Designing a nanobody against endoribonuclease YbeY

The nanobody covers a mixed surface on YbeY, an endoribonuclease from Pseudomonadota. Nonpolar side chains and exposed backbone lie where a helix, strands and loops meet, with charged residues around them. Every structure and outcome here is computed, and no binding has been measured.

Target sequence: MPAQALEKQKPHNRKNSVFEVTLRIVDKEEMSILNARFRYKQGPTNVLSFPCELPTGIKLKTLPLGDIVICADIVNQEAQVQQKSTDAHWVHMLVHGILHLLGFDHATTHDAEIMESEEIRILTLMGFPNPYH

Starting nanobody: DVQLVESGGGVVQPGGSLRLSCVASGYTISGLFLGWYRQAPGKEREKVAHISRQGIAIYADSAKGRFTISRDESKNTVYLQMNSLRPEDTAAYYCRAWNYPPPLDYWGQGTLVTVSS

A model of the two together, with the target as the first chain:
Amino acid sequence: MPAQALEKQKPHNRKNSVFEVTLRIVDKEEMSILNARFRYKQGPTNVLSFPCELPTGIKLKTLPLGDIVICADIVNQEAQVQQKSTDAHWVHMLVHGILHLLGFDHATTHDAEIMESEEIRILTLMGFPNPYH
Amino acid sequence: DVQLVESGGGVVQPGGSLRLSCVASGYTISGLFLGWYRQAPGKEREKVAHISRQGIAIYADSAKGRFTISRDESKNTVYLQMNSLRPEDTAAYYCRAWNYPPPLDYWGQGTLVTVSS
Repeated sequence: MPAQALEKQKPHNRKNSVFEVTLRIVDKEEMSILNARFRYKQGPTNVLSFPCELPTGIKLKTLPLGDIVICADIVNQEAQVQQKSTDAHWVHMLVHGILHLLGFDHATTHDAEIMESEEIRILTLMGFPNPYH
Repeated sequence: DVQLVESGGGVVQPGGSLRLSCVASGYTISGLFLGWYRQAPGKEREKVAHISRQGIAIYADSAKGRFTISRDESKNTVYLQMNSLRPEDTAAYYCRAWNYPPPLDYWGQGTLVTVSS
């Protein structure tokens, strides 16, 4: 994993809060099982996000956002097919997964535009190109 | 079964403030993302703000610095404090509660906000 891919996993929101994300790398077979079970879709996908469920009333200095599950084979294949830097595509998938942990979605065209704009902004700050060119 | 009911809308002069409330029934909000959307006449519905399960608030550019979203788990309620209101903020405001991954996605019926002199 490129080290810079992990720098954007800690969204800034509160003065003394540290946010935590768990990253899990899986193969196509395991991703297919997860995608079928939780998204009700056949086959593997590139990334899935599972927001953390916190018990009510617990105060934590480190706020877990949840889990991001990435299928490395698919992400690497997509980078090759789309003629993208492997690092850039991995970072994009991580940013995409983190935004889902924060409640972004693409249920409507408007929501998708907001999410894509935020992805572009974050990637640009990290020195990566717009992934939608 | 699950209902979201917005209140606190009304008519206010430019520069004024309103606090919108959205009370959930039939489900607890503790496991949900919560948000406020708005739809002005003749326009598409747009996100104003949302707040994560951990209380991380995210705002549209048009709302930054003027609006504050918050959640109160004890009252099963999400709020939108709107300050420095402008005529462009005139819209029906809708509360949304959802999870990820789907399928939970609930919307309120809306509350009207009118900003005019």

Numbering is sequential along each chain and follows no antibody scheme. Each round edits the binder, starting from the running best and being compared with it.

Q: In round 1, how do leucine in place of Ile58 (CDR2) and leucine in place of Tyr100 (CDR3) fare?

A: The variant ranks lower. Ile58 rests against the target's Phe104, while Tyr100 hydrogen-bonds to the target's Arg39 and His100 and lies against its Ser49 and Pro51. Leucine has neither ring nor hydroxyl, which may matter, but the variant cannot be placed reliably and neither edit can be singled out.

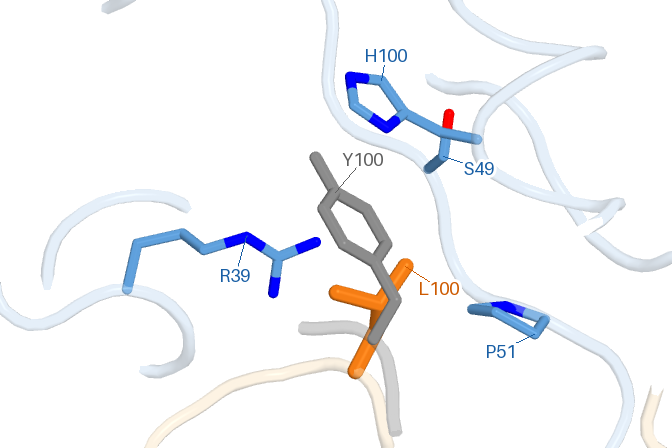
Leucine in place of Tyr100 near the target's Arg39, Ser49, Pro51 and His100, with the old side chain gray, the new one orange and target residues blue. Only one of the repeated predictions is pictured each time, with dashes for its possible hydrogen bonds; only those that persist from model to model count as bonds in the text.

Q: Round 2 puts serine in place of both Ile58 and Pro101 (CDR3). What follows?

A: Predicted affinity falls sharply. The original residues touch the target's Phe104 and Arg39, respectively. Small, polar serines probably offer too little nonpolar surface, though the resulting pose is too uncertain to confirm this.

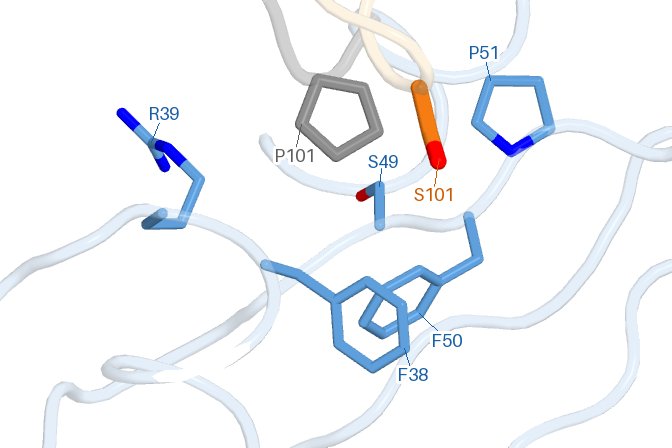
Serine in place of Pro101, overlaid on the earlier pose near the target's Phe38, Arg39, Phe50 and Pro51.

Q: What does tryptophan in place of Phe33 (CDR1) do in round 3?

A: It is predicted to be severely damaging. Phe33 nestles among the target's Pro51, Leu101, Leu102 and Gly103. With tryptophan no dependable pose emerges, suggesting that the larger ring does not fit this niche.

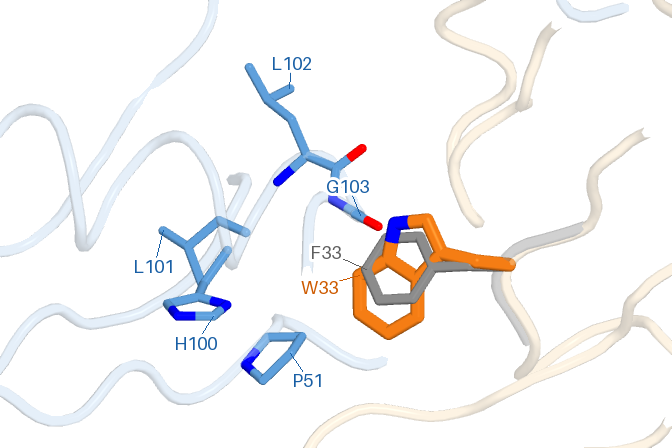
Tryptophan in place of Phe33, with the target's Pro51, His100, Leu101, Leu102 and Gly103.

Q: Round 4 tries arginine in place of Gly31 (CDR1). How does it compare?

A: It is predicted to bind far better and becomes the running best. Glycine has no consistent partner, whereas arginine grazes the target's Glu53. Opposite charges may help, but so light a touch hardly explains the whole gain. Elsewhere, binder Ser52 meets the target's Leu102, and binder Pro101 moves from the target's Arg39 to its Phe38 and Phe50.

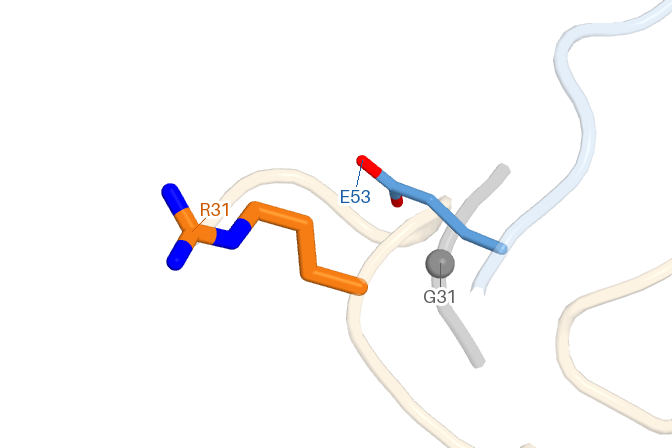
Arginine in place of Gly31, with the target's Glu53.

Q: What comes of round 5, with glycine in place of Arg96 (CDR3) and serine in place of Pro101?

A: The pair is computed to be strongly unfavorable. Arg96 forms salt bridges with the target's Asp105 and Asp111, and Pro101 covers the target's two phenylalanines. Losing either the charge or the nonpolar cover could be costly, but the variant has no trustworthy pose to examine.

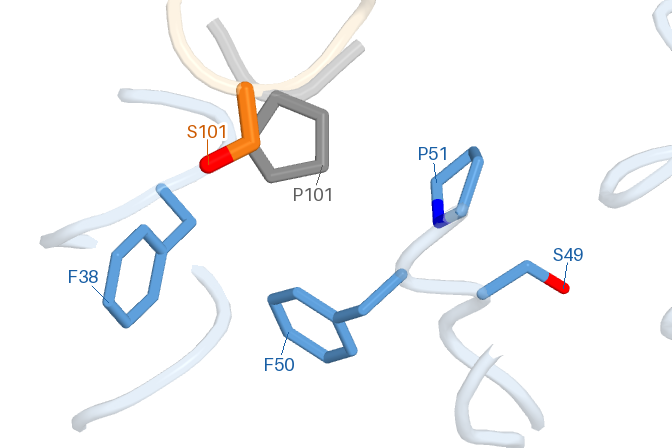
Serine in place of Pro101, overlaid on the earlier pose near the target's Phe38, Ser49, Phe50 and Pro51.

Q: How does arginine in place of Tyr100 fare in round 6?

A: Predicted affinity falls. Tyrosine lies against the target's Arg39 and His100. Arginine keeps touching that histidine and hydrogen-bonds to it, but brings a positive charge close to Arg39. Repulsion and the missing ring probably outweigh the bond.

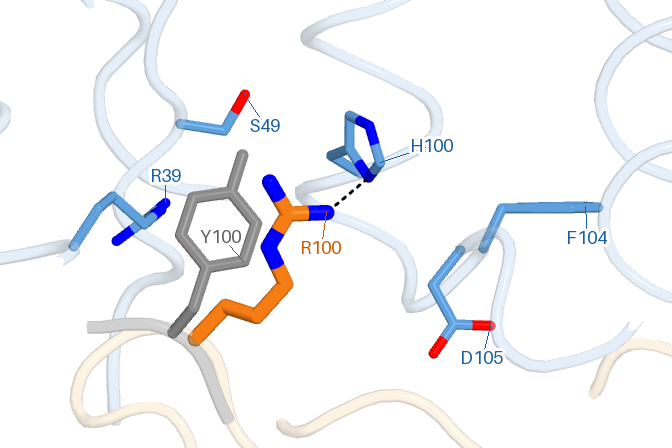
Arginine in place of Tyr100, with the target's Arg39, His100 and Asp105.

Q: Round 7 combines tyrosine in place of Ser52 (CDR2) with serine in place of Arg96. What happens?

A: The design ranks far lower. Tyrosine may crowd the spot where Ser52 meets the target's Leu102, and serine cannot replace Arg96's salt bridges to the target's aspartates. With the pose unresolved, both explanations remain guesses.

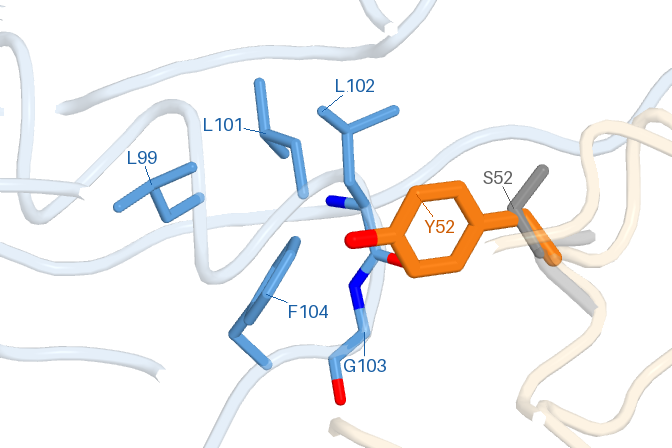
Tyrosine in place of Ser52, overlaid on the earlier pose near the target's Leu101, Leu102, Gly103 and Phe104.

Q: And round 8, with glycine in place of His50 (CDR2) and threonine in place of Tyr100?

A: It is predicted to bind much worse. His50 hydrogen-bonds to the target's Leu102 backbone and sits against its Gly103 and Phe104, and glycine keeps none of this. Threonine hydrogen-bonds to the target's Arg39 but gives up tyrosine's packing. Binder Lys47 also loses a salt bridge to the target's Asp111. Removing two rings probably leaves the interface underfilled.

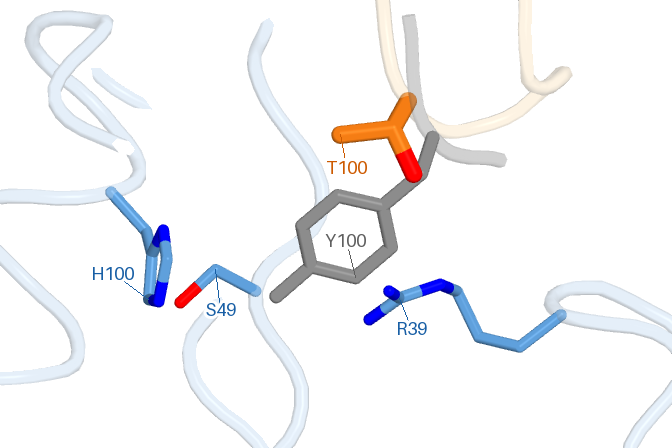
Threonine in place of Tyr100, with the target's Arg39, Ser49 and His100.

Q: What is the effect of leucine in place of Phe33 and asparagine in place of Pro101 in round 9?

A: Predicted affinity drops steeply. Leucine may underfill the niche that Phe33 occupies, and polar asparagine seems a poor partner for the target's Phe38 and Phe50. The model cannot settle on a pose, so the share of each edit is unknown.

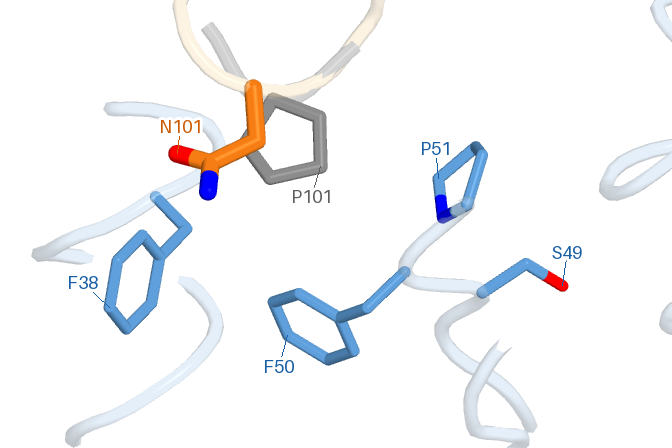
Asparagine in place of Pro101, overlaid on the earlier pose near the target's Phe38, Ser49, Phe50 and Pro51.

Q: Round 10 has methionine in place of Ser52. What is the result?

A: The edit is computed to be highly unfavorable. Methionine touches the target's Leu102 just as serine does, but other contacts vanish: binder Lys47 with target Asp111, binder Gln54 with target Leu65, and binder Glu73 with target Thr56. Extra bulk here may push the nanobody out of position, which would also fit round 7.

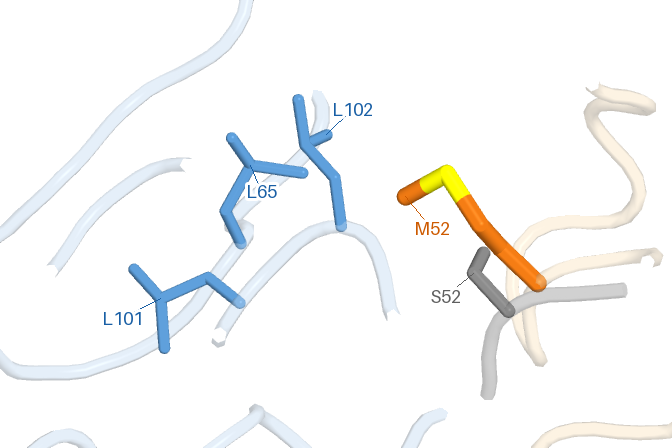
Methionine in place of Ser52, with the target's Leu65, Leu101 and Leu102.

Q: In round 11, how do tryptophan in place of Tyr100 and valine in place of Pro101 fare?

A: They are predicted to be advantageous, and both enter the running best. Tyrosine touches the target's Arg39 and His100. Tryptophan spreads across the target's Pro51, His100 and Asp105, and hydrogen-bonds to that histidine's backbone and, through its own backbone, to Arg39. Valine keeps proline's contacts with the target's Phe38 and Phe50, and binder Tyr37 gains contact with target Thr108. The broader ring is a plausible cause, although neither edit is tested alone.

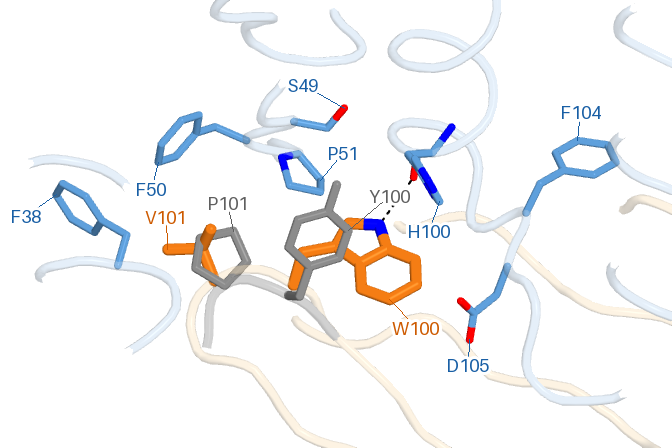
Tryptophan in place of Tyr100 and valine in place of Pro101, with the target's Phe38, Phe50, Pro51, His100 and Asp105.

Q: What about round 12, with threonine in place of Ser30 (CDR1) and lysine in place of Arg53 (CDR2)?

A: Predicted affinity rises, and the running best takes both edits. Like serine, threonine brushes the target's Glu53, and it also just reaches the target's Thr56. Lysine stays against the target's Pro51 and Glu53 but lacks arginine's hydrogen bond to the Pro51 backbone. Binder Tyr37 loses target Thr108 again. These contacts do not explain the gain.

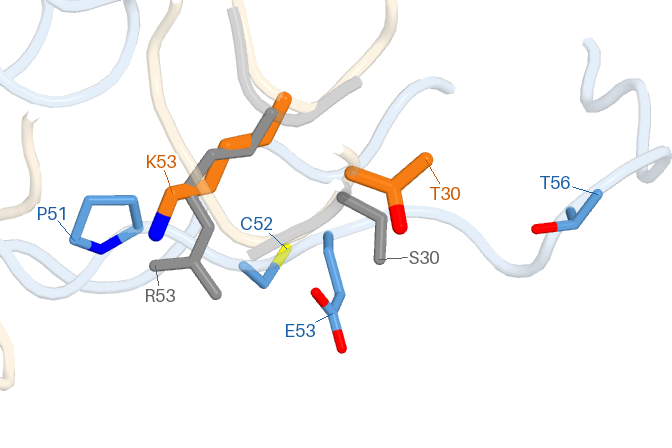
Lysine in place of Arg53 and threonine in place of Ser30, with the target's Pro51, Cys52, Glu53 and Thr56.

Q: Round 13 pairs leucine in place of Phe33 with histidine in place of Asn99 (CDR3). Where does it rank?

A: It ranks far lower. Leucine retains only the target's Gly103, losing its Pro51, Leu101 and Leu102. Position 99 trades a faint contact with the target's Arg39 for one with its Glu53. Among other shifts, binder Trp98 loses its hydrogen bond to the Gly103 backbone. Together with rounds 3 and 9, this suggests a niche shaped for phenylalanine, though histidine may contribute to the drop.

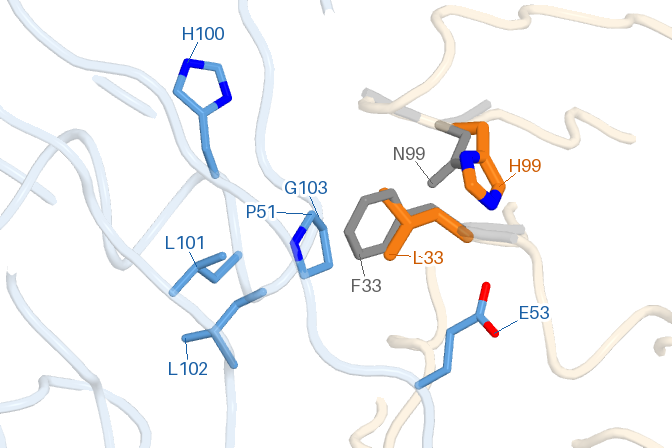
Leucine in place of Phe33 and histidine in place of Asn99, with the target's Pro51, Glu53, Leu101, Leu102 and Gly103.

Q: How does round 14 turn out, with glutamine in place of Ile56 (CDR2) and serine in place of Arg96?

A: The combination is predicted to be very damaging. Ile56 leans on the target's Phe19, and Arg96 pairs with the target's Asp105. The replacements lack the nonpolar character and the charge that seem to suit those partners, but their own contacts cannot be modelled reliably.

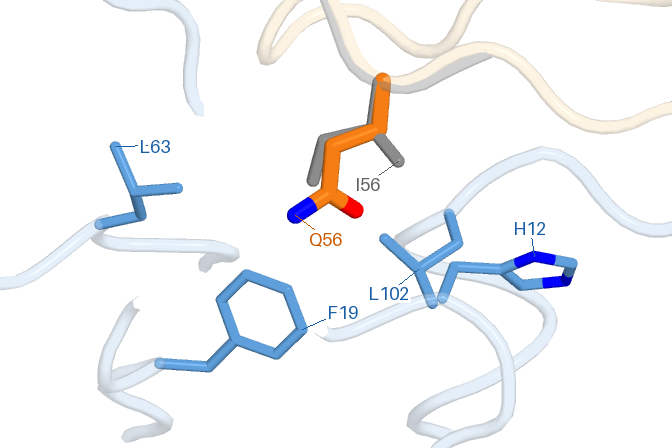
Glutamine in place of Ile56, overlaid on the earlier pose near the target's Phe19, Leu63 and Leu102.

Q: What does asparagine in place of Gln54 (CDR2) do in round 15?

A: It is predicted to be tolerated, ranking about level, and is not carried forward. The shorter amide keeps the target's Leu54 and the hydrogen bond to its Pro64 backbone, trades its Leu65 for Leu63, and loses the bond to its Cys52 backbone. Binder Lys53 and Glu73 gain hydrogen bonds to the target's backbone, perhaps compensating.

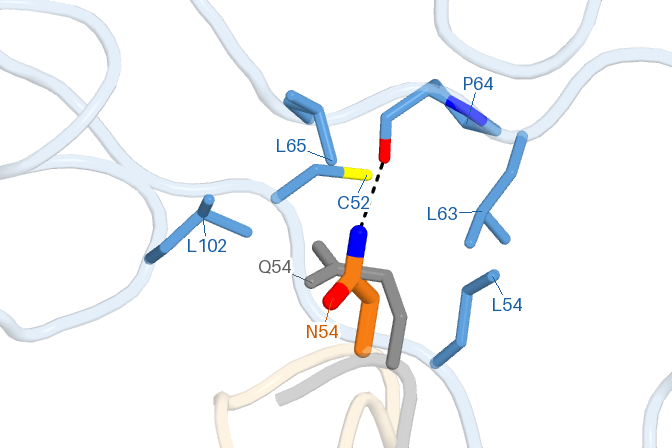
Asparagine in place of Gln54, with the target's Cys52, Leu54, Leu63, Pro64 and Leu65.

Q: Round 16 brings lysine in place of Thr30 and tyrosine in place of Arg96. What follows?

A: The variant is predicted to bind far worse. Thr30 only skims the target's Glu53 and Thr56, while Arg96 holds a salt bridge to its Asp105. No credible pose is found. Losing the bridge is the likelier cause, since every variant lacking Arg96 ranks far lower, but each carries a second edit.

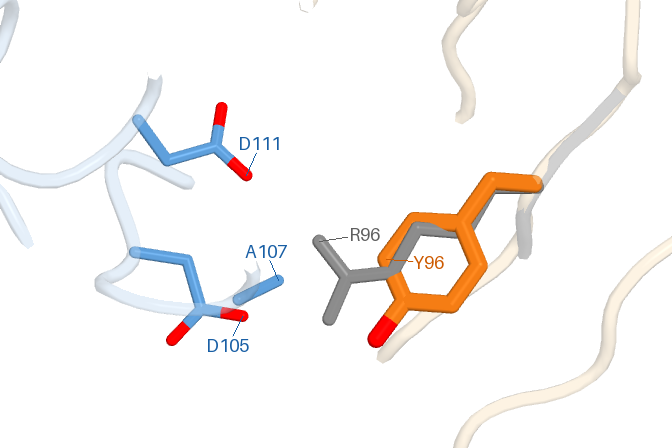
Tyrosine in place of Arg96, overlaid on the earlier pose near the target's Asp105, Ala107 and Asp111.

The best design overall comes from round 12 and carries Thr30, Arg31, Lys53, Trp100 and Val101. It is predicted to bind far better than the start, with a confidently modelled interface in which binder Arg31 forms a salt bridge with the target's Glu53.

Final nanobody: DVQLVESGGGVVQPGGSLRLSCVASGYTITRLFLGWYRQAPGKEREKVAHISKQGIAIYADSAKGRFTISRDESKNTVYLQMNSLRPEDTAAYYCRAWNWVPPLDYWGQGTLVTVSS

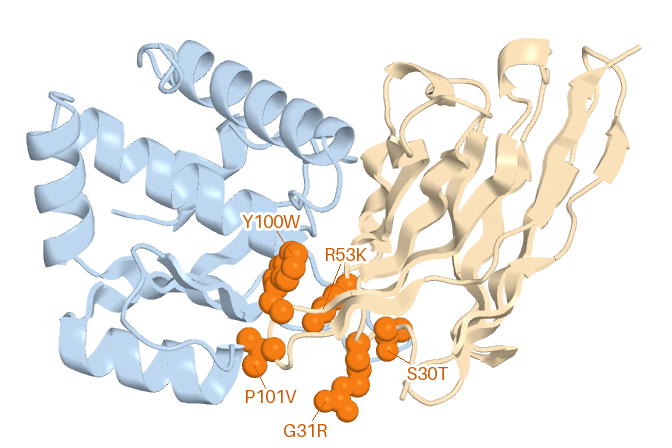
The whole final complex, with the target pale blue, the binder pale orange and side chains that differ from the start as orange spheres.

For this target, the predictions favor phenylalanine at binder position 33, against the target's Pro51, Leu101, Leu102 and Gly103, and a small residue at binder position 52. They also favor arginine at binder position 31, near the target's Glu53. Paired edits point, less firmly, to binder Arg96 facing the target's Asp105, binder His50 beside the target's Leu102 backbone, and a broad aromatic ring at binder position 100. They likewise suggest nonpolar side chains at binder positions 56, 58 and 101 to cover the target's phenylalanines. Either amide serves at binder position 54.

The predictions argue against resizing binder Phe33, adding bulk at position 52, removing the charge at 96, placing polar residues against the target's phenylalanines, or bringing a positive charge at position 100 close to the target's Arg39.